# Substitutions in a nanobody directed at a Shinella DUF3572 domain-containing protein

The nanobody covered a helical, largely nonpolar surface of the DUF3572 domain-containing protein from Shinella, where aliphatic side chains lay alongside a tryptophan and an arginine. All structures and binding effects described here, however plausible, were computed and not measured.

Target sequence: MKRQKETPAREDADATALSILGWLAGEPELLSRFLALTGVAPGEVRNAVNDHGFLAGLVDFLMEHEPTLLAFSAATGIQPEAVVHAHAVLSGPHGGGDF

Starting nanobody: QVQLQESGGGLVQAGGSLRLSCAASERNPTINFVGWFRQGPGKEREFAAAINWVVGKTYYADSVKGRFTISRDNDKNTVYLQMNSLKPDDTAVYYCAALRVLIGDDYLDESNYDYWGQGTQVTVSS

This is the structural model for those sequences.
Amino acid sequence: MKRQKETPAREDADATALSILGWLAGEPELLSRFLALTGVAPGEVRNAVNDHGFLAGLVDFLMEHEPTLLAFSAATGIQPEAVVHAHAVLSGPHGGGDF
Amino acid sequence: QVQLQESGGGLVQAGGSLRLSCAASERNPTINFVGWFRQGPGKEREFAAAINWVVGKTYYADSVKGRFTISRDNDKNTVYLQMNSLKPDDTAVYYCAALRVLIGDDYLDESNYDYWGQGTQVTVSS
């Protein structure tokens, strides 16, 4: 009876993480730095978006540097609180809200 | 899975205008990029315009820049292509396409697009 509640929270967090990637696509230097930190090659990104760790890493990348988070928020209209929420959902002890 | 439906094609005289629409299903919030491709008679399909849904940044082929404008309506999950100052060379089937992930100039390569509409014919007469 309660499975749908956790699914929407995860879907929202995944959408936030993918919005970060959509923003980074227009920020070549930041994108390059993010991919270097993760070890993911540009050609691997399409598959990597299915990986929980990659999505969590996108959120972490913004959370670890406040000016980057604020630049994202200004460019997209997505509030910093949504990124904080996605961080909590994706980076919990079990790697997400599905545990 | 997202489904795309184009509309707004037709016959127009050179110098005229048309507005194409591409409606997407409401069910895929992970789509980050929408583009328009076109295929003229006897030609290969080519990139025309695209919009990064996340930041609203727009991209245009040189052949349409200044004449075409891509935009979106967030409430309707719809992308528009406003085509002004149309020329006979703009005659083509116009296809809407969508993708989840964009890296670099990946928007130019049709093979990177995950979802495609069936196309709408635009014919520009002299």
């Amino acid at each position: 009876m309660k499975r749908q509640k956790e699914t929407p929270a995860r879907e929202d967090a995944d959408a936030t993480a993918l919005s970060i990637l959509g923003w980074l696509a227009g920020e070549p230097e930041l994108l390059s730095r993010f991919l270097a930190l993760t070890g993911v090659a540009p050609g691997e990104v399409r598959n990597a978006v299915n990986d929980h760790g990659f999505l969590a890493g996108l959120v972490d990348f913004l959370m670890e540097h406040e000016p980057t988070l604020l630049a994202f928020s200004a460019a997209t209209g997505i509030q910093p609180e949504a990124v904080v929420h996605a961080h909590a959902v994706l980076s919990g002890p079990h790697g997400g809200g599905d545990f | 899975q997202v489904q795309l439906q184009e509309s707004g094609g037709g016959l127009v005289q050179a110098g005229g205008s048309l507005r194409l629409s591409c409606a997407a299903s409401e069910r895929n919030p992970t789509i980050n990029f929408v583009g328009w491709f076109r295929q003229g008679p006897g030609k290969e399909r080519e990139f025309a315009a695209a919009i990064n849904w996340v930041v609203g940044k727009t991209y245009y082929a040189d052949s349409v820049k200044g004449r075409f404008t891509i935009s979106r309506d967030n409430d309707k999950n719809t992308v528009y292509l406003q085509m002004n100052s149309l020329k006979p060379d703009d005659t083509a089937v116009y296809y809407c396409a969508a993708l989840r992930v964009l890296i670099g100039d990946d928007y130019l390569d049709e093979s990177n697009y995950d979802y495609w509409g069936q196309g709408t014919q635009v014919t520009v007469s002299s």

Numbering is sequential along each chain and follows no antibody scheme. In CDR1, T30 rested against target L18, and N32 hydrogen-bonded to that residue's backbone. In CDR2, N52 hydrogen-bonded to the backbone of target G22, V54 met target S19, G22 and T76, and V55 lay against target W23. In CDR3, V101 contacted target L21, V45 and V49, L102 met target A25, and I103 covered target L31, P42 and V45. Target R46 formed a hydrogen bond with the backbone of binder N112 and a salt bridge with binder D114.

## Trial 1: T30M+N32M+V54N

T30M+N32M+V54N greatly underperformed the starting design in silico. The variant could not be placed reliably on the target. Methionine cannot reproduce the hydrogen bond from binder N32 to target L18, and asparagine made position 54 polar, but neither explanation was isolated.

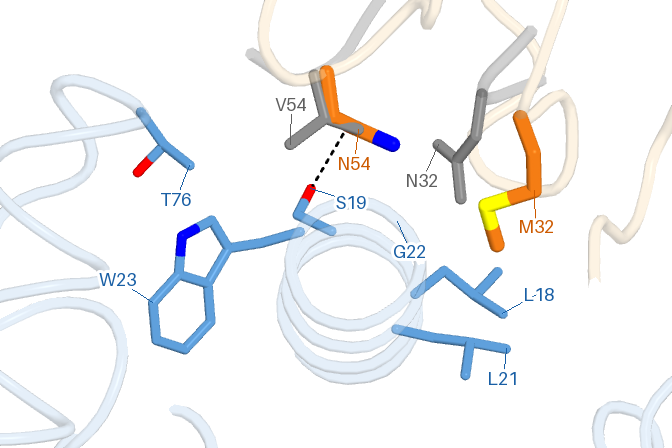
Binder V54N and N32M near target L18, S19, G22 and T76, with old side chains gray, new ones orange and target residues blue. Dashes in these pictures mark polar contacts in a single prediction; the text follows the consensus of the predictions, so the two can differ.

## Trial 2: I103F+D114S

With I103F+D114S, the nanobody was far less likely to bind, by the model, and no dependable complex emerged. Serine removed the charge that had paired with target R46, while phenylalanine may have been too bulky for the site formed by target L31, P42 and V45.

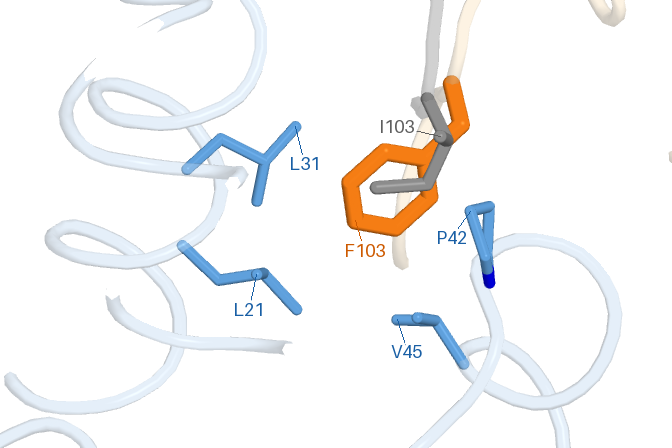
Binder I103F beside target L21, L31, P42 and V45.

## Trial 3: L99V+L108S+D109S

L99V+L108S+D109S was predicted to be advantageous and became the running best. None of these positions contacted the target steadily before or after, although binder I103 gained contact with target A25. An indirect effect on the shape of CDR3 was one possible explanation.

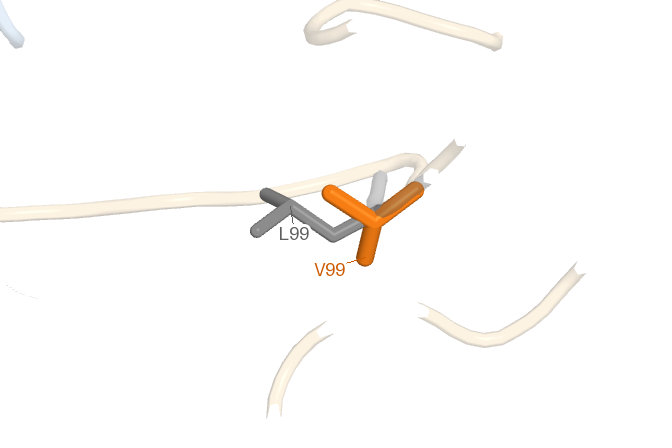
Binder L99V, with no target residue close enough to be drawn.

## Trial 4: T30N+V55A+L102Y

Predicted affinity was much lower with T30N+V55A+L102Y. Binder N30 and A55 still met target L18 and W23, respectively, and Y102, like the leucine in the running best, only grazed target A25. Hydrogen bonds were lost from binder N32 to target L18 and from binder R100 to target N50. These losses and alanine's smaller surface may have contributed.

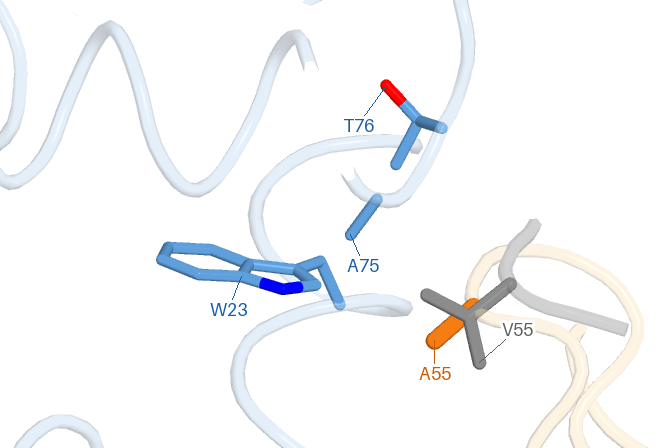
Binder V55A beside target W23, A75 and T76.

## Trial 5: P29K+N32K+V55F

The P29K+N32K+V55F variant was predicted to bind far more weakly. Position 29 exchanged contact with target A15 for a salt bridge to target D12. Position 32 traded its hydrogen bond to the target L18 backbone for one to target S19, and binder F55 stayed against target W23. The new polar contacts may not have offset the loss of proline's rigidity or the added bulk.

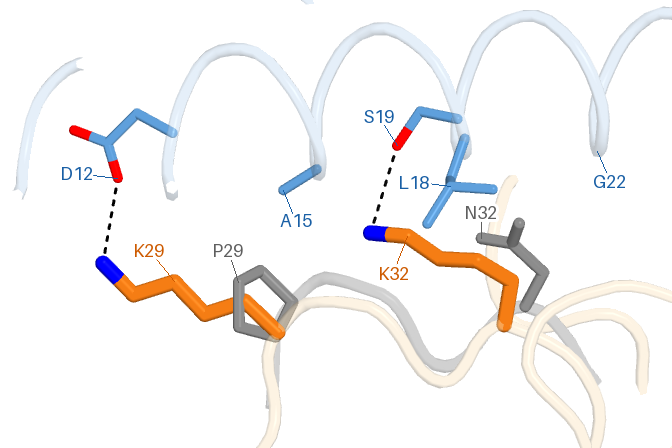
Binder N32K and P29K near target D12, A15, L18 and S19.

## Trial 6: V55F+L102I

V55F+L102I was predicted to be severely damaging. Position 55 still lay against target W23 and position 102 still skimmed target A25, so the contacts did not explain the result. The recurrence of V55F from trial 5 suggested, without proving, that an aromatic ring fitted poorly there.

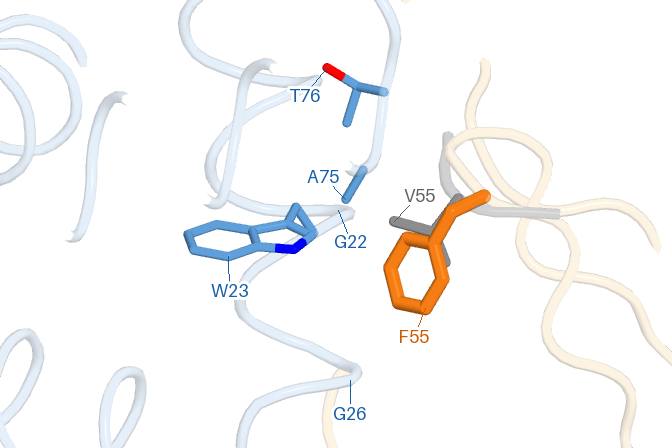
Binder V55F near target G22, W23, G26, A75 and T76.

## Trial 7: V54I+V101L+N112Y

By the model, V54I+V101L+N112Y made binding much less likely. No reliable arrangement of the complex was found. Binder V54 had sat against target S19, G22, W23 and T76, and binder V101 against target L21 and V49, whereas binder N112 had only brushed target R46. All three side chains grew, so crowding was a plausible cause.

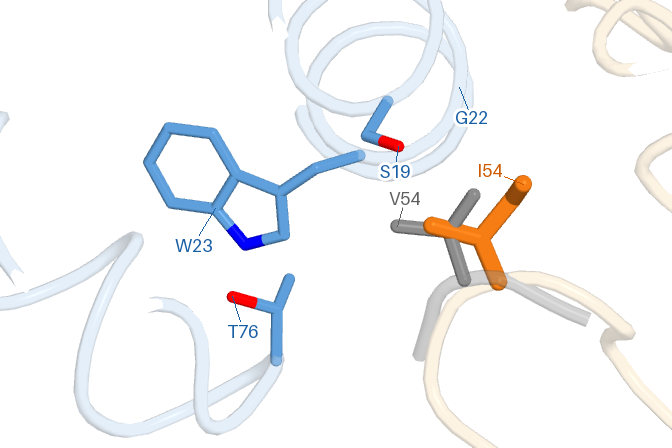
Binder V54I beside target S19, G22, W23 and T76.

## Trial 8: N32V+V54I+L102Q

N32V+V54I+L102Q underperformed the running best in silico. Binder V32 could not hydrogen-bond to the target L18 backbone, and I54 kept target S19 and T76 but lost G22 and W23. Binder Q102 made only marginal contact with target A25 and R46. Despite its extra carbon, isoleucine appeared to sit less closely against the helix than valine.

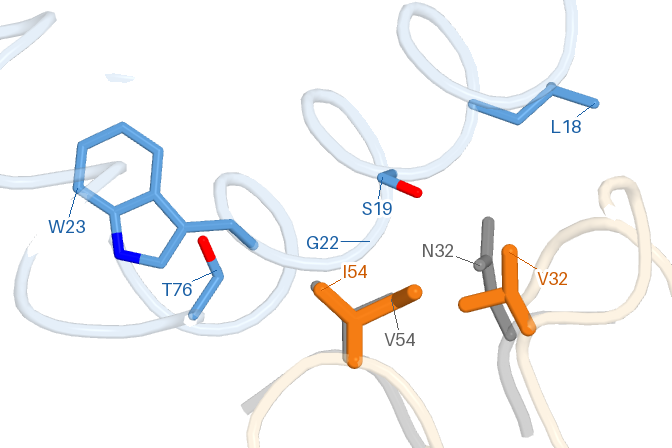
Binder V54I and N32V near target L18, S19, G22, W23 and T76.

## Trial 9: L102G+I103L+S109D

The L102G+I103L+S109D variant was predicted to bind more tightly and was carried forward. Binder L103 retained target A25, L31 and V45 and exchanged L21 for P42. Position 102 remained marginal, and the restored D109 made no lasting target contact.

Elsewhere, binder P29 reached target L18, and the backbone of binder R100 gained a hydrogen bond to target R46, although their positive charges drew close. The hydrogen bonds from binder N32 and R100 to target L18 and N50, respectively, disappeared, as did contact between binder V101 and target L21. Glycine's flexibility may have let the loop settle differently, but no substitution could be credited alone.

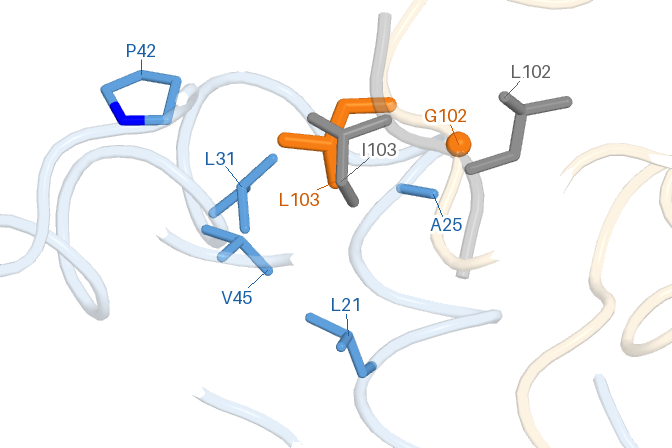
Binder I103L and L102G near target L21, A25, L31, P42 and V45.

## Trial 10: V101S+D114Q

V101S+D114Q sharply lowered predicted affinity, and the binding geometry became uncertain. Binder V101 had rested on target V45, R46 and V49, a mostly nonpolar patch that probably suited serine poorly. Neutral glutamine at position 114 also could not preserve the salt bridge to target R46.

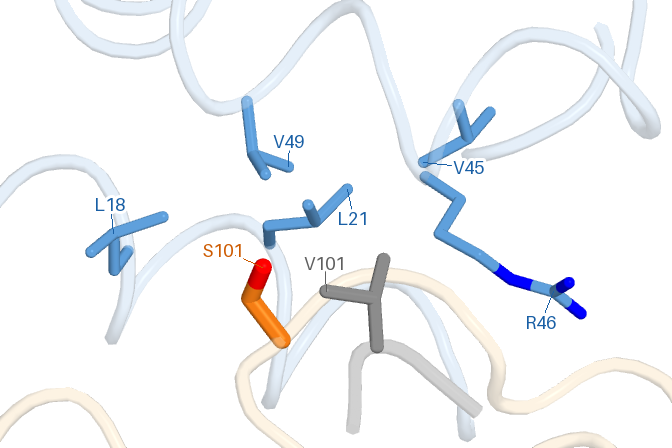
Binder V101S near target L18, L21, V45, R46 and V49.

## Trial 11: P29W+N52T+R100W

In silico, P29W+N52T+R100W underperformed by a wide margin. The nanobody shifted, position 29 left target A15 and L18, and position 52 lost its hydrogen bond to the target G22 backbone. Binder W100 met target V49 but gave up the hydrogen bonds with target R46. Binder T30 also left target L18, and binder G104 lost its backbone hydrogen bond with target A25. The bulky tryptophans may have displaced the loops.

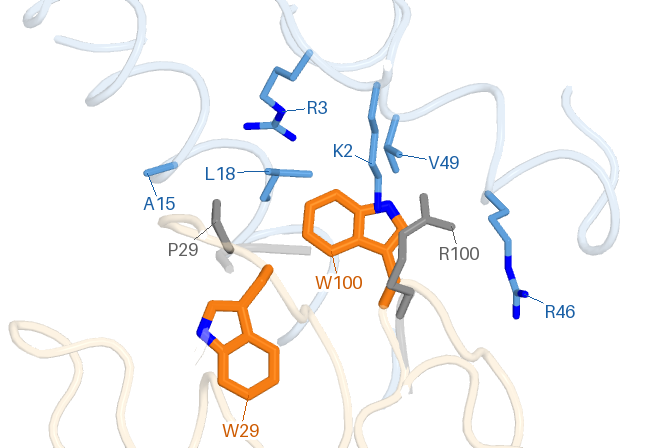
Binder R100W and P29W with target A15, L18, R46 and V49.

## Trial 12: W53L+V55T

Predicted affinity was higher with W53L+V55T, which became the running best. Position 53 had no persistent target contact in either form, and binder T55 lay against target W23 as valine had. Threonine preserved valine's branched shape while adding a hydroxyl, but the contacts did not account for the gain.

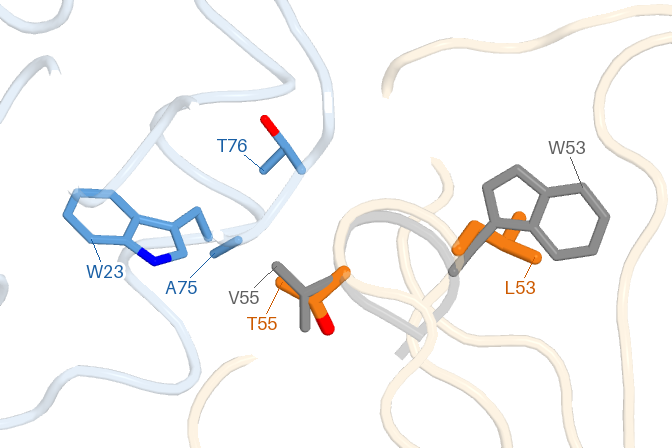
Binder V55T and W53L with target W23, A75 and T76.

## Trial 13: V101G+G102P+D114T

V101G+G102P+D114T was predicted to be highly damaging. Position 101 lost target V45, R46 and V49, the salt bridge at position 114 vanished, and binder P102 settled against target L21 and G22. In the shifted complex, binder T30 met target D14 and A15, and binder R100 formed a salt bridge with target D14. However, binder P29 left target L18, T55 left target W23, and R100 lost its backbone hydrogen bond to target R46. Removing the CDR3 anchors probably allowed this slippage.

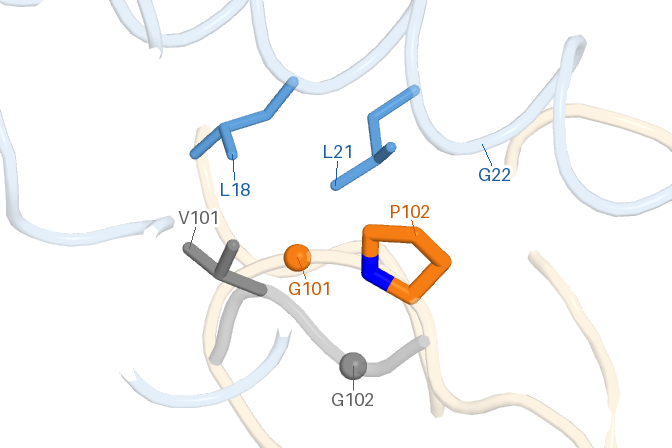
Binder V101G and G102P near target L18, L21 and G22, with the old binder laid onto the new pose.

## Trial 14: P29S+R100S+G102S

P29S+R100S+G102S was predicted to be tolerated, roughly matching the running best without replacing it. Binder S29 and S102 only grazed target A15 and A25, respectively, while position 100 exchanged target R46 for L18. As the nanobody moved, its V101 left target V45, R46 and V49 for L21, its T30 reached target A15, and its N32 regained the hydrogen bond to target L18. Gains and losses apparently balanced.

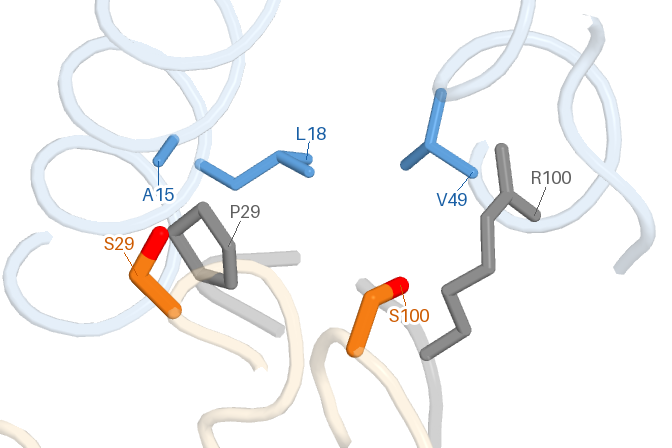
Binder R100S and P29S near target A15, L18 and V49, with the old binder laid onto the new pose.

## Trial 15: V54L+T55D

With V54L+T55D, binding was far less likely by the model, which gave no trustworthy placement. Leucine may have fitted poorly where valine had met target S19, G22 and W23. Aspartate, meanwhile, would have put a charge against target W23, where shedding water could be costly.

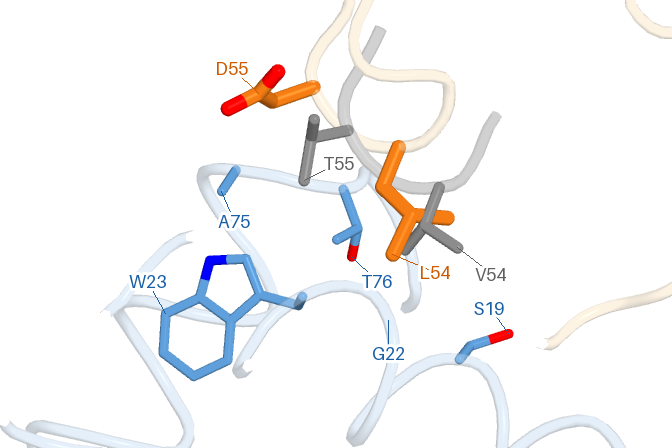
Binder V54L and T55D near target S19, G22, W23 and T76.

## Trial 16: T30L+V54I

The T30L+V54I variant was predicted to bind much more weakly. Binder L30 kept target L18 and added V49, while binder I54 kept target S19 and G22 but lost W23. The same loss had occurred in trial 8, again suggesting that isoleucine fitted this site less well than valine.

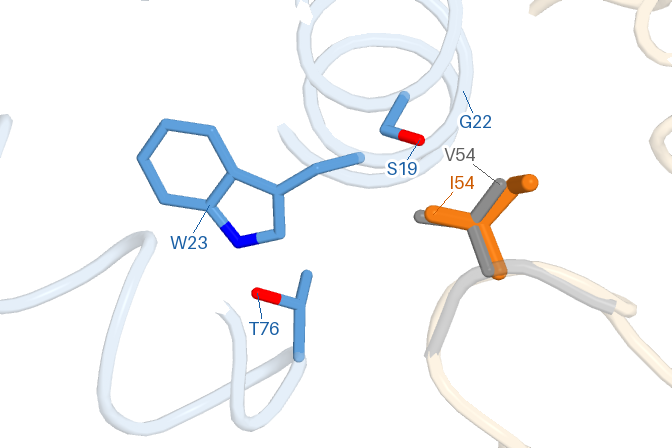
Binder V54I beside target S19, G22, W23 and T76.

## The resulting design: W53L+V55T+L99V+L102G+I103L+L108S

The overall best design came from trial 12 and incorporated trials 3 and 9, whose changes at position 109 cancelled. It greatly outperformed the starting nanobody in silico, and its interface was predicted with confidence.

Final nanobody: QVQLQESGGGLVQAGGSLRLSCAASERNPTINFVGWFRQGPGKEREFAAAINLVTGKTYYADSVKGRFTISRDNDKNTVYLQMNSLKPDDTAVYYCAAVRVGLGDDYSDESNYDYWGQGTQVTVSS

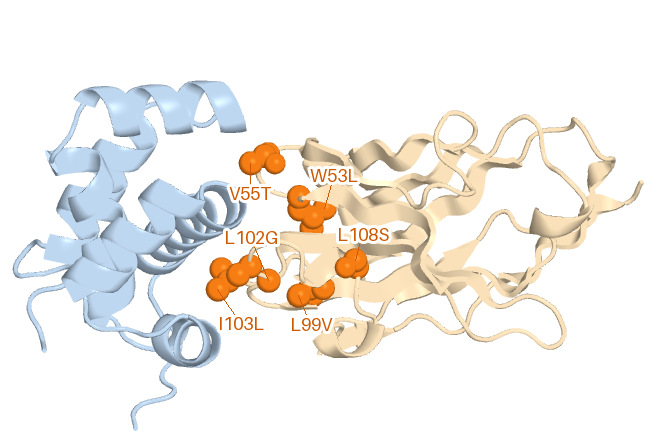
The final complex, with the target pale blue, the binder pale orange and side chains that differ from the start as orange spheres.

## What the predictions favored

The predictions favored compact side chains against the target helices. In CDR2, these were valine at position 54 against target S19, G22 and W23, and threonine or valine at 55 against target W23, with binder N52 hydrogen-bonded to the target G22 backbone. In CDR1, P29 and T30 covered target L18, although serine at 29 was tolerated in one combination.

In CDR3, the predictions favored valine at 101 near target V45 and V49, leucine or isoleucine at 103 against target A25, L31 and V45, and aspartate at 114 opposite target R46. Binder G104 added a backbone hydrogen bond with target A25. Position 102 needed no large side chain, and the hydrogen bonds of binder N32 and R100 appeared replaceable.

The changes to avoid, by the model, were larger or polar residues at 54; alanine, phenylalanine or aspartate at 55; phenylalanine at 103; replacement of T30 or V101; and loss of the charge at 114. Each was tested only alongside other substitutions, so these preferences remained inferences.